Designing a nanobody against an anti-sigma regulatory factor

The nanobody covers a helical surface of an anti-sigma regulatory factor from Eubacteriales, where a hydrophobic patch lies beside several acidic side chains and an arginine.

Target sequence: MKSADTVSLCIPLKAEYVSVVRLTASGVASRAGFDIDSIEDIKVALSEVLGKIIENQPSIDRINIDFVLQGDGISVNIDIPESIPDLFNNEEDKFALAIIKSLMDDMEMIRQDHIVITMVKKLGKAV

Starting nanobody: QLQLVESGGGLVQPGGSLRLSCEASGFTLSGLPNYWYRQAPGKQRELVAFIFNPRAIVYADSVKGRFTISRDNAKNTVYLQMNSLRPEDTAIYYCVTVILTDIGQPSYWGKGTPVTVSS

Backbone model:
């Protein structure tokens, strides 16, 4: 049966809380059926994304992260209730974006008056 | 004591090759993100290559097709094979790892190994 369960975090936007996001990701991805290697990929991708957000020094003090369990994988949604024009929008960030895309199966960013980042990891192919 | 030691740099002619090594002691490189940076005199440091696992490898556009990053987990060593070297590859090359902890993600840097490409 396909699951649509969502686990949501709202955490202080500080480097010391990135580990809480990683621990949550580990539990949720394990529940979703990912092997250890895929779980570690997700954790590194989260550290890269959150690290870049923190480096841009937004004025917000909290961030919302949703882990959406699908039957075929996981979606991680990061909602930044602030416009950050330079986030993933300069030469230095191109490498970080390539790192994230090497770890996840898809990454999308929607920029309007706030930013929504969606990263997707799919369960392995059928045997 | 946590230590990264680079070796393999030197003077080489354009078109030549070098293999840089980065050996870790005091911790295990497998399961951690590993980076090679370089810094030419008077320039900002730039990322050159990244490896996390065989499926997660990234190169800067300026080195794609010429450089290959790899890791030997049994030797606790990361390598950078540099082929078709150009004068613009002249820099000090740094091995970097990030250790993910419960309070942060500190980075650890080697002392660097100089590479000079000139005739």
């Amino acid at each position: 049966m396909k699951s649509a369960d969502t686990v949501s975090l709202c955490i202080p936007l500080k480097a010391e809380y990135v580990s809480v996001v990683r621990l949550t990701a580990s539990g949720v991805a394990s529940r979703a059926g990912f092997d250890i290697d895929s779980i570690e990929d997700i954790k590194v991708a989260l550290s890269e994304v959150l690290g870049k957000i923190i480096e841009n020094q937004p004025s917000i003090d909290r961030i919302n992260i949703d882990f959406v369990l699908q039957g075929d994988g996981i979606s991680v949604n990061i909602d930044i209730p602030e416009s950050i024009p330079d986030l993933f929008n300069n030469e230095e960030d191109k490498f970080a974006l390539a790192i994230i895309k090497s770890l996840m199966d898809d990454m999308e960013m929607i920029r309007q008056d706030h930013i929504v980042i969606t990263m997707v990891k799919k369960l392995g192919k059928a045997v | 004591q946590l230590q990264l030691v680079e070796s393999g740099g030197g003077l080489v002619q354009p078109g030549g090759s070098l293999r840089l090594s980065c050996e870790a002691s005091g911790f295990t490189l497998s399961g951690l993100p590993n980076y090679w940076y370089r810094q030419a005199p008077g320039k900002q440091r730039e990322l050159v290559a990244f490896i996390f696992n065989p499926r997660a490898i990234v190169y800067a556009d300026s080195v794609k097709g010429r450089f290959t990053i790899s890791r030997d987990n049994a030797k606790n060593t990361v390598y950078l094979q540099m082929n078709s070297l150009r004068p613009e590859d002249t820099a000090i090359y740094y091995c970097v790892t990030v250790i993910l902890t419960d309070i942060g993600q500190p980075s650890y840097w080697g002392k660097g190994t100089p590479v000079t490409v000139s005739s």

All structures and changes in binding here come from computation, not from measurement. Residues are numbered sequentially along each chain. Each step modifies the running best, initially the starting nanobody.

1. What does F52W do in CDR2? Prediction: it is very damaging. The binder's Phe52 rests against target Glu40, Val44 and Leu103, whereas the tryptophan variant cannot be placed reliably. The larger ring may not fit, and it is not kept.

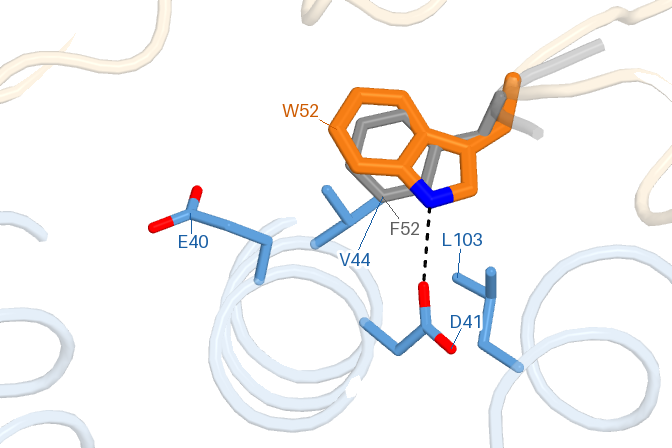
F52W, with the old side chain gray, the new one orange, and target Glu40, Asp41, Val44 and Leu103 blue. The close-ups each come from a single predicted structure, whose polar contacts are dashed; the text goes by what most predictions agree on, which may be fewer bonds.

2. How does L100R fare in CDR3? Prediction: binding is essentially unchanged, so the running best stands. Leucine lies against target Arg22, while arginine finds no lasting partner. Two hydrogen bonds to Arg22 and a salt bridge to target Asp41 also disappear, and the contacts do not explain why this costs so little.

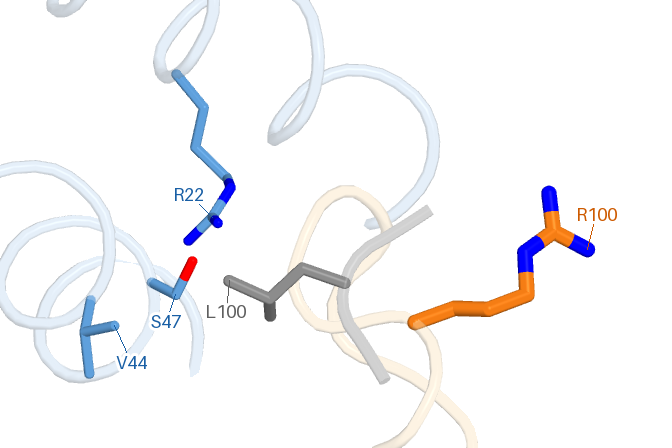
L100R beside target Arg22, Val44 and Ser47.

3. What follows from R55Y in CDR2? Prediction: it is tolerated, but brings no gain and is dropped. Arginine forms a salt bridge with target Asp41 while sitting near the like charge of target Lys121; tyrosine only grazes target Ser102. Losing an attraction and a repulsion together may even out.

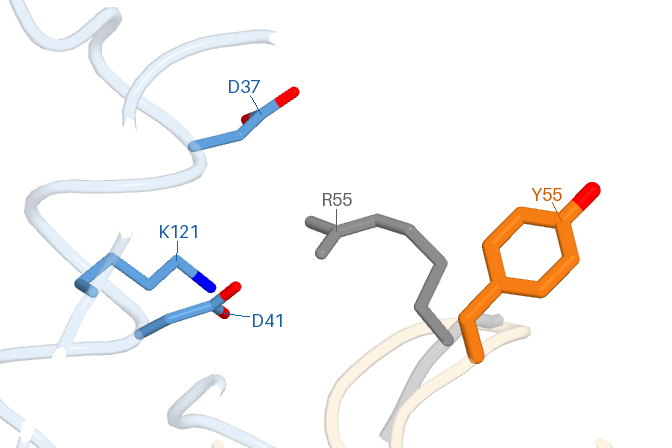
R55Y with target Asp37, Asp41 and Lys121.

4. What if P33L and Y35L in CDR1 join I103K in CDR3? Prediction: binding is greatly reduced, and none is kept. Beforehand, the binder's Pro33 touches target Val44, its Tyr35 hydrogen-bonds to target Glu48, and its Ile103 skims the surface. The variant has no dependable binding position, and no single substitution can be blamed.

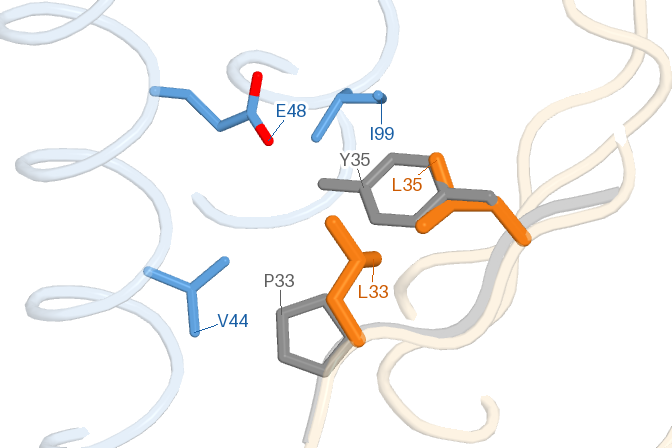
Y35L and P33L overlaid on the earlier design's pose, with target Val44, Glu48 and Ile99.

5. What is the effect of Q105E in CDR3? Prediction: it is advantageous, giving a new running best. Glutamine hydrogen-bonds to target Arg22 and Ser47. Glutamate keeps the serine bond, lies against the arginine and forms a salt bridge with it, so adding a complementary charge at similar size probably helps. The binder's Phe52 and Leu100 also gain contact with target Asp41 and Val44, respectively.

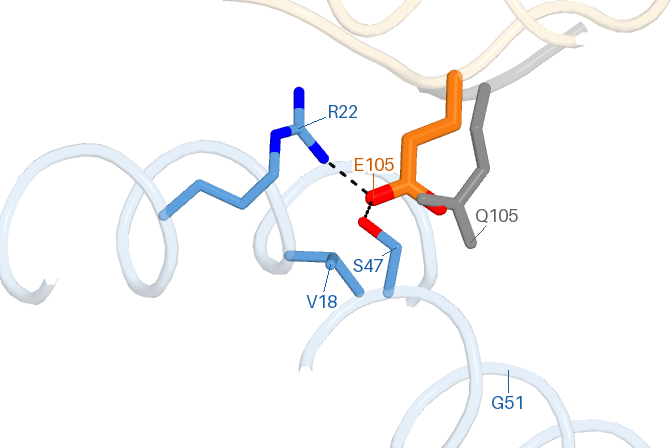
Q105E among target Val18, Arg22, Ser47 and Gly51.

6. How do Y59L in CDR2 and L100F and T101N in CDR3 fare together? Prediction: the variant comes out ahead and becomes the running best. Binder position 59 only brushes target Phe95 either way. Phenylalanine, like leucine, meets target Arg22 and Val44, perhaps covering them better with its flat ring. Asparagine gives up threonine's backbone hydrogen bond to Arg22, and the loop loses two more backbone bonds and its Glu105 packing against that arginine. The contacts alone do not explain the gain.

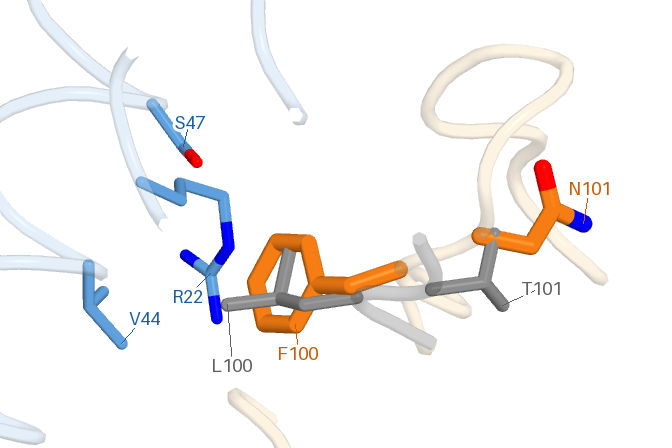
L100F and T101N with target Arg22, Val44 and Ser47.

7. What comes of F52W and L59F in CDR2 with E105N in CDR3? Prediction: the effect is strongly negative, and the set is dropped. Tryptophan hydrogen-bonds to target Asp41, but the binder's Ala56 loses target Ser102 and Leu103. Binder position 59 stays marginal, and the shorter asparagine loses glutamate's hold on target Val18 and Ser47. Step 1 makes tryptophan a suspect, though the blame may be shared.

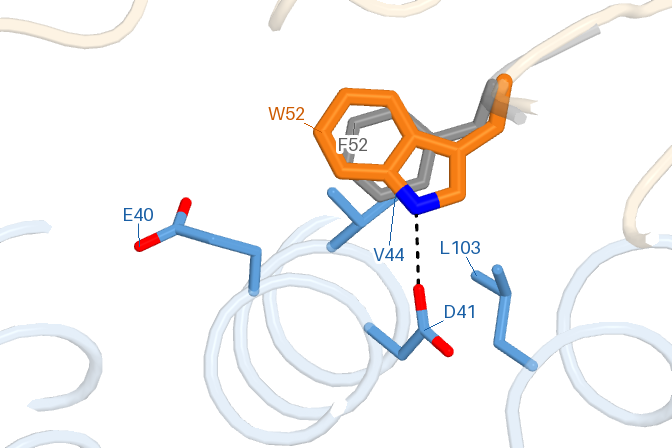
F52W beside target Glu40, Asp41, Val44 and Leu103.

8. What about L59Y in CDR2 with F100L and I103D in CDR3? Prediction: this falls far behind and is discarded. Tyrosine hardly reaches target Phe95, leucine keeps target Arg22 but loses Val44, and aspartate gives up a faint contact with target Glu16. Undoing part of step 6 may hurt, as may putting a negative charge near that glutamate.

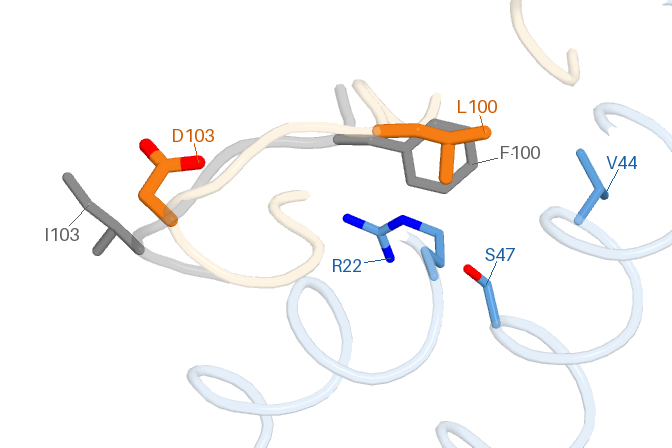
F100L and I103D with target Arg22, Val44 and Ser47.

9. How does P33Q in CDR1 turn out? Prediction: it is harmful, so proline stays. Proline by now has no stable target contact, and glutamine reaches target Val44. However, the binder's Ala56 loses target Ser102, and its Glu105 loses target Val18 and Ser47. Proline's rigidity may help seat the binder.

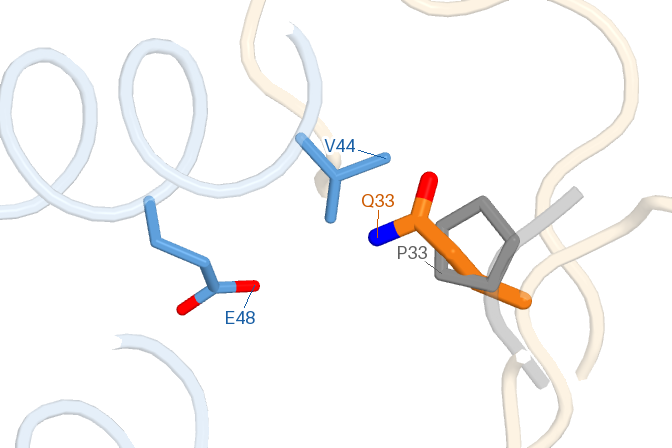
P33Q near target Val44 and Glu48.

10. What does adding a hydroxyl through F50Y do in CDR2? Prediction: binding is sharply reduced, and phenylalanine stays. Both rings lie against target Phe95 and Ile99, so the contacts show no cause. One possibility is the cost of burying a polar group on a hydrophobic patch.

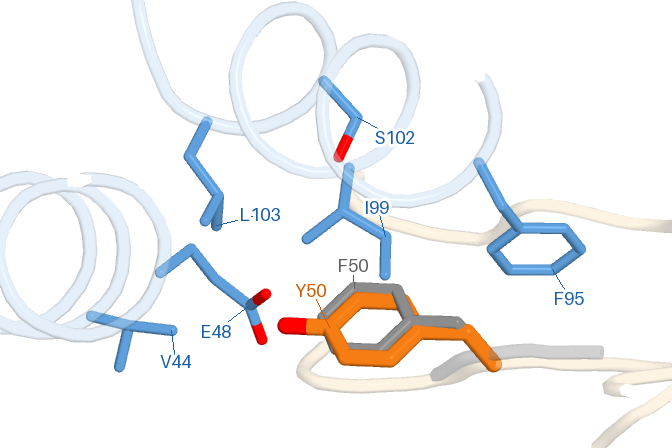
F50Y among target Val44, Glu48, Phe95, Ile99, Ser102 and Leu103.

11. What happens with Y35R in CDR1? Prediction: the effect is negative, and tyrosine is retained. Its hydrogen bond to target Glu48 becomes a salt bridge, and the binder's Glu105 gains one with target Arg22, while binder Ala56 loses target Ser102. A flexible, charged side chain may suit this site less well than a ring, even with an opposite charge at hand.

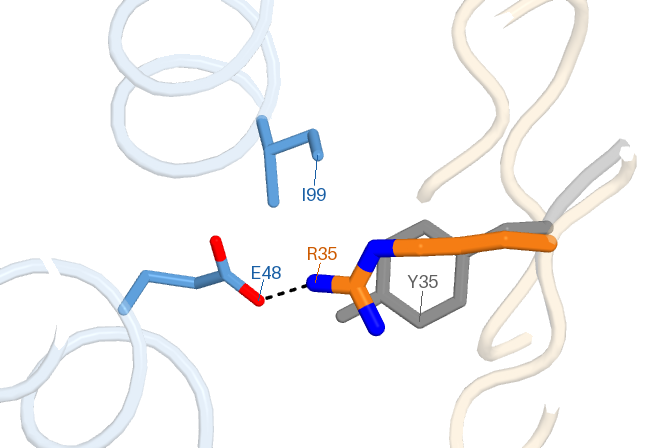
Y35R beside target Glu48 and Ile99.

12. How does D102S in CDR3 compare? Prediction: it comes out behind and is not kept. Aspartate lightly touches target Glu16 and Ser19, whereas serine makes no persistent contact. Such faint contacts explain little, though aspartate might support the loop's shape.

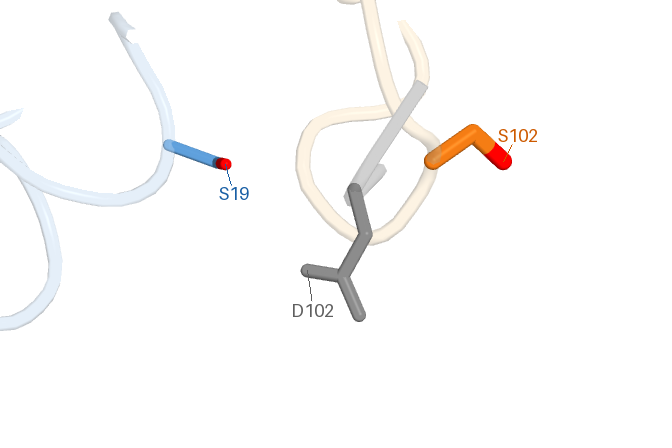
D102S near target Ser19.

13. What does F100I do in CDR3? Prediction: it is damaging, so the ring stays. Phenylalanine spans target Arg22 and Val44, but isoleucine reaches only the arginine. This lone substitution suggests that a broad aromatic face fits better than a branched chain.

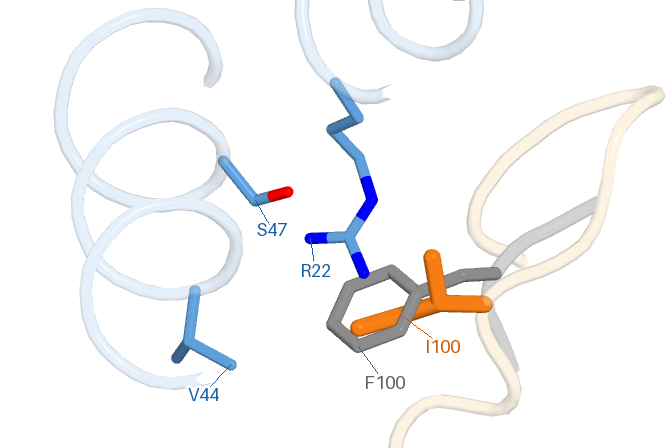
F100I with target Arg22, Val44 and Ser47.

14. What results from F50V in CDR2? Prediction: it is severely harmful and is dropped. Without the ring against target Phe95 and Ile99, no reliable arrangement of the complex emerges. Valine is hydrophobic too, but probably too short to fill the space.

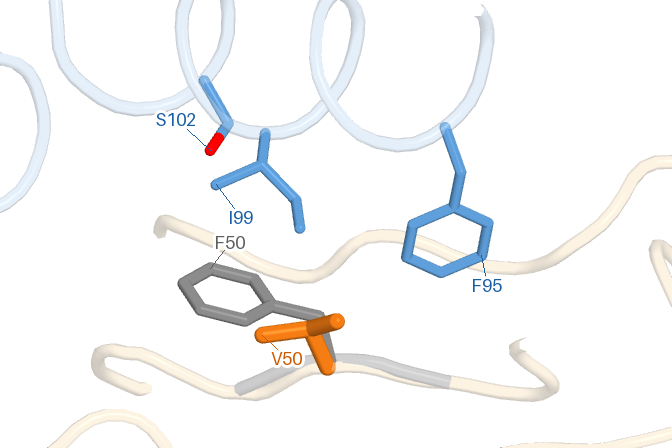
F50V overlaid on the earlier design's pose, with target Phe95, Ile99 and Ser102.

15. What if N101T returns threonine to CDR3? Prediction: binding is improved, and this becomes the running best. Both residues just graze target Ser19, but the binder's neighbouring Asp102 regains its backbone hydrogen bond to that serine. Threonine may favor a suitable loop shape, and step 6 apparently gains in spite of its asparagine.

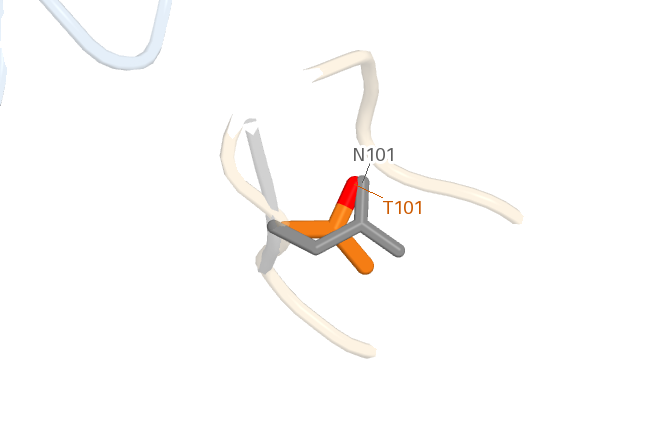
N101T, with no target residue close enough to draw.

16. How do Y35D, A56M and F100Y, one in each CDR, act together? Prediction: they are highly damaging, and none is kept. The old residues contact target Glu48, Ser102 and Leu103, and Arg22 and Val44, respectively; the variant cannot be positioned with confidence. Aspartate could repel Glu48, and methionine or tyrosine could crowd the interface, but their effects cannot be separated.

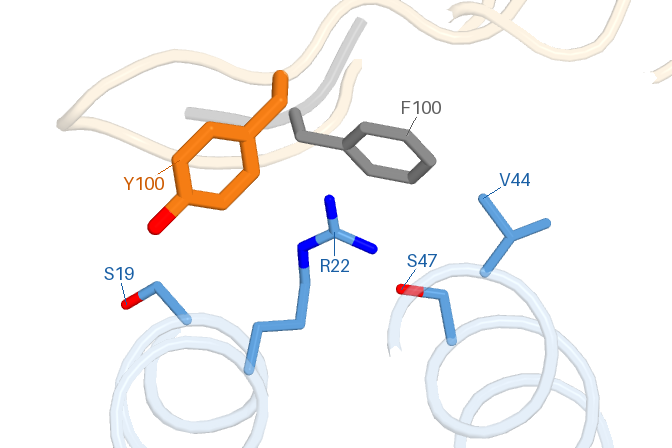
F100Y overlaid on the earlier design's pose, with target Ser19, Arg22, Val44 and Ser47.

17. What does P33Q in CDR1 do with the binder's Thr101 restored? Prediction: it comes out far behind, and proline stays. Unlike proline, glutamine touches target Val44 and hydrogen-bonds to target Glu48, and the binder's Glu105 gains a salt bridge with target Arg22. Yet binder Ala56 again loses target Ser102. As in step 9, loop shape may outweigh added contacts.

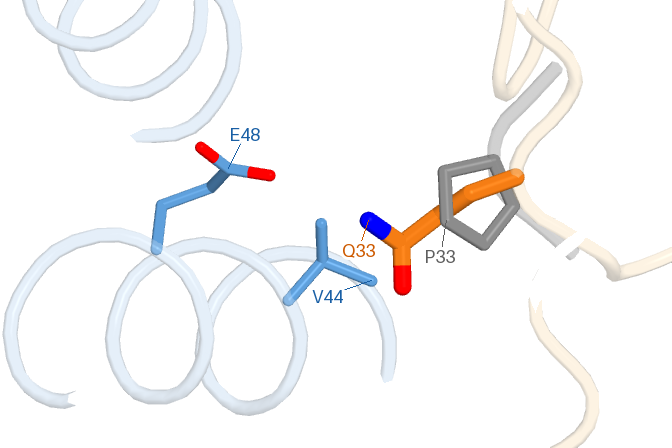
P33Q beside target Val44 and Glu48.

The overall best is the design from step 15, which carries Y59L, L100F and Q105E. Its interface is modelled with confidence, and its predicted binding is much improved over the start.

Final nanobody: QLQLVESGGGLVQPGGSLRLSCEASGFTLSGLPNYWYRQAPGKQRELVAFIFNPRAIVLADSVKGRFTISRDNAKNTVYLQMNSLRPEDTAIYYCVTVIFTDIGEPSYWGKGTPVTVSS

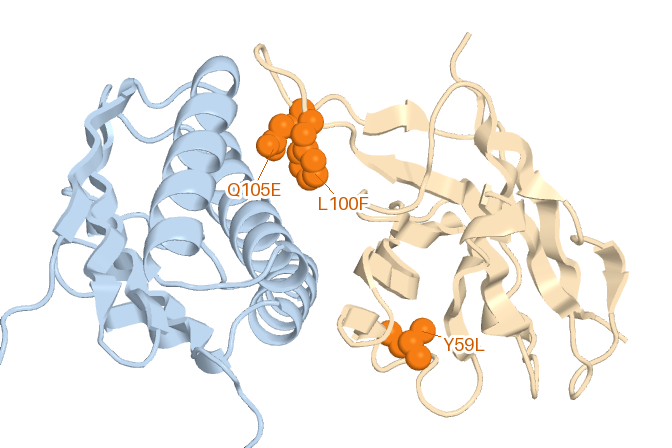
The whole final complex, with the target pale blue, the binder pale orange and side chains that differ from the start as orange spheres.

The predictions favor a hydrophobic core of binder Phe50 on target Phe95 and Ile99, and binder Phe52 on target Glu40, Val44 and Leu103, supported by the binder's Leu47, Ala56, Val58 and Ala60. Alongside, the binder's neutral Tyr35 and Asn53 hydrogen-bond to target Glu48 and Asp41. In CDR3, they favor phenylalanine at 100 across target Arg22 and Val44, threonine at 101, aspartate at 102, and glutamate at 105, which ends up against target Val18 and Ser47. They argue against enlarging the binder's Phe52, shrinking its Phe50 or adding a hydroxyl to it, and trading its Tyr35 for arginine or its Pro33 for glutamine, even when new contacts appear.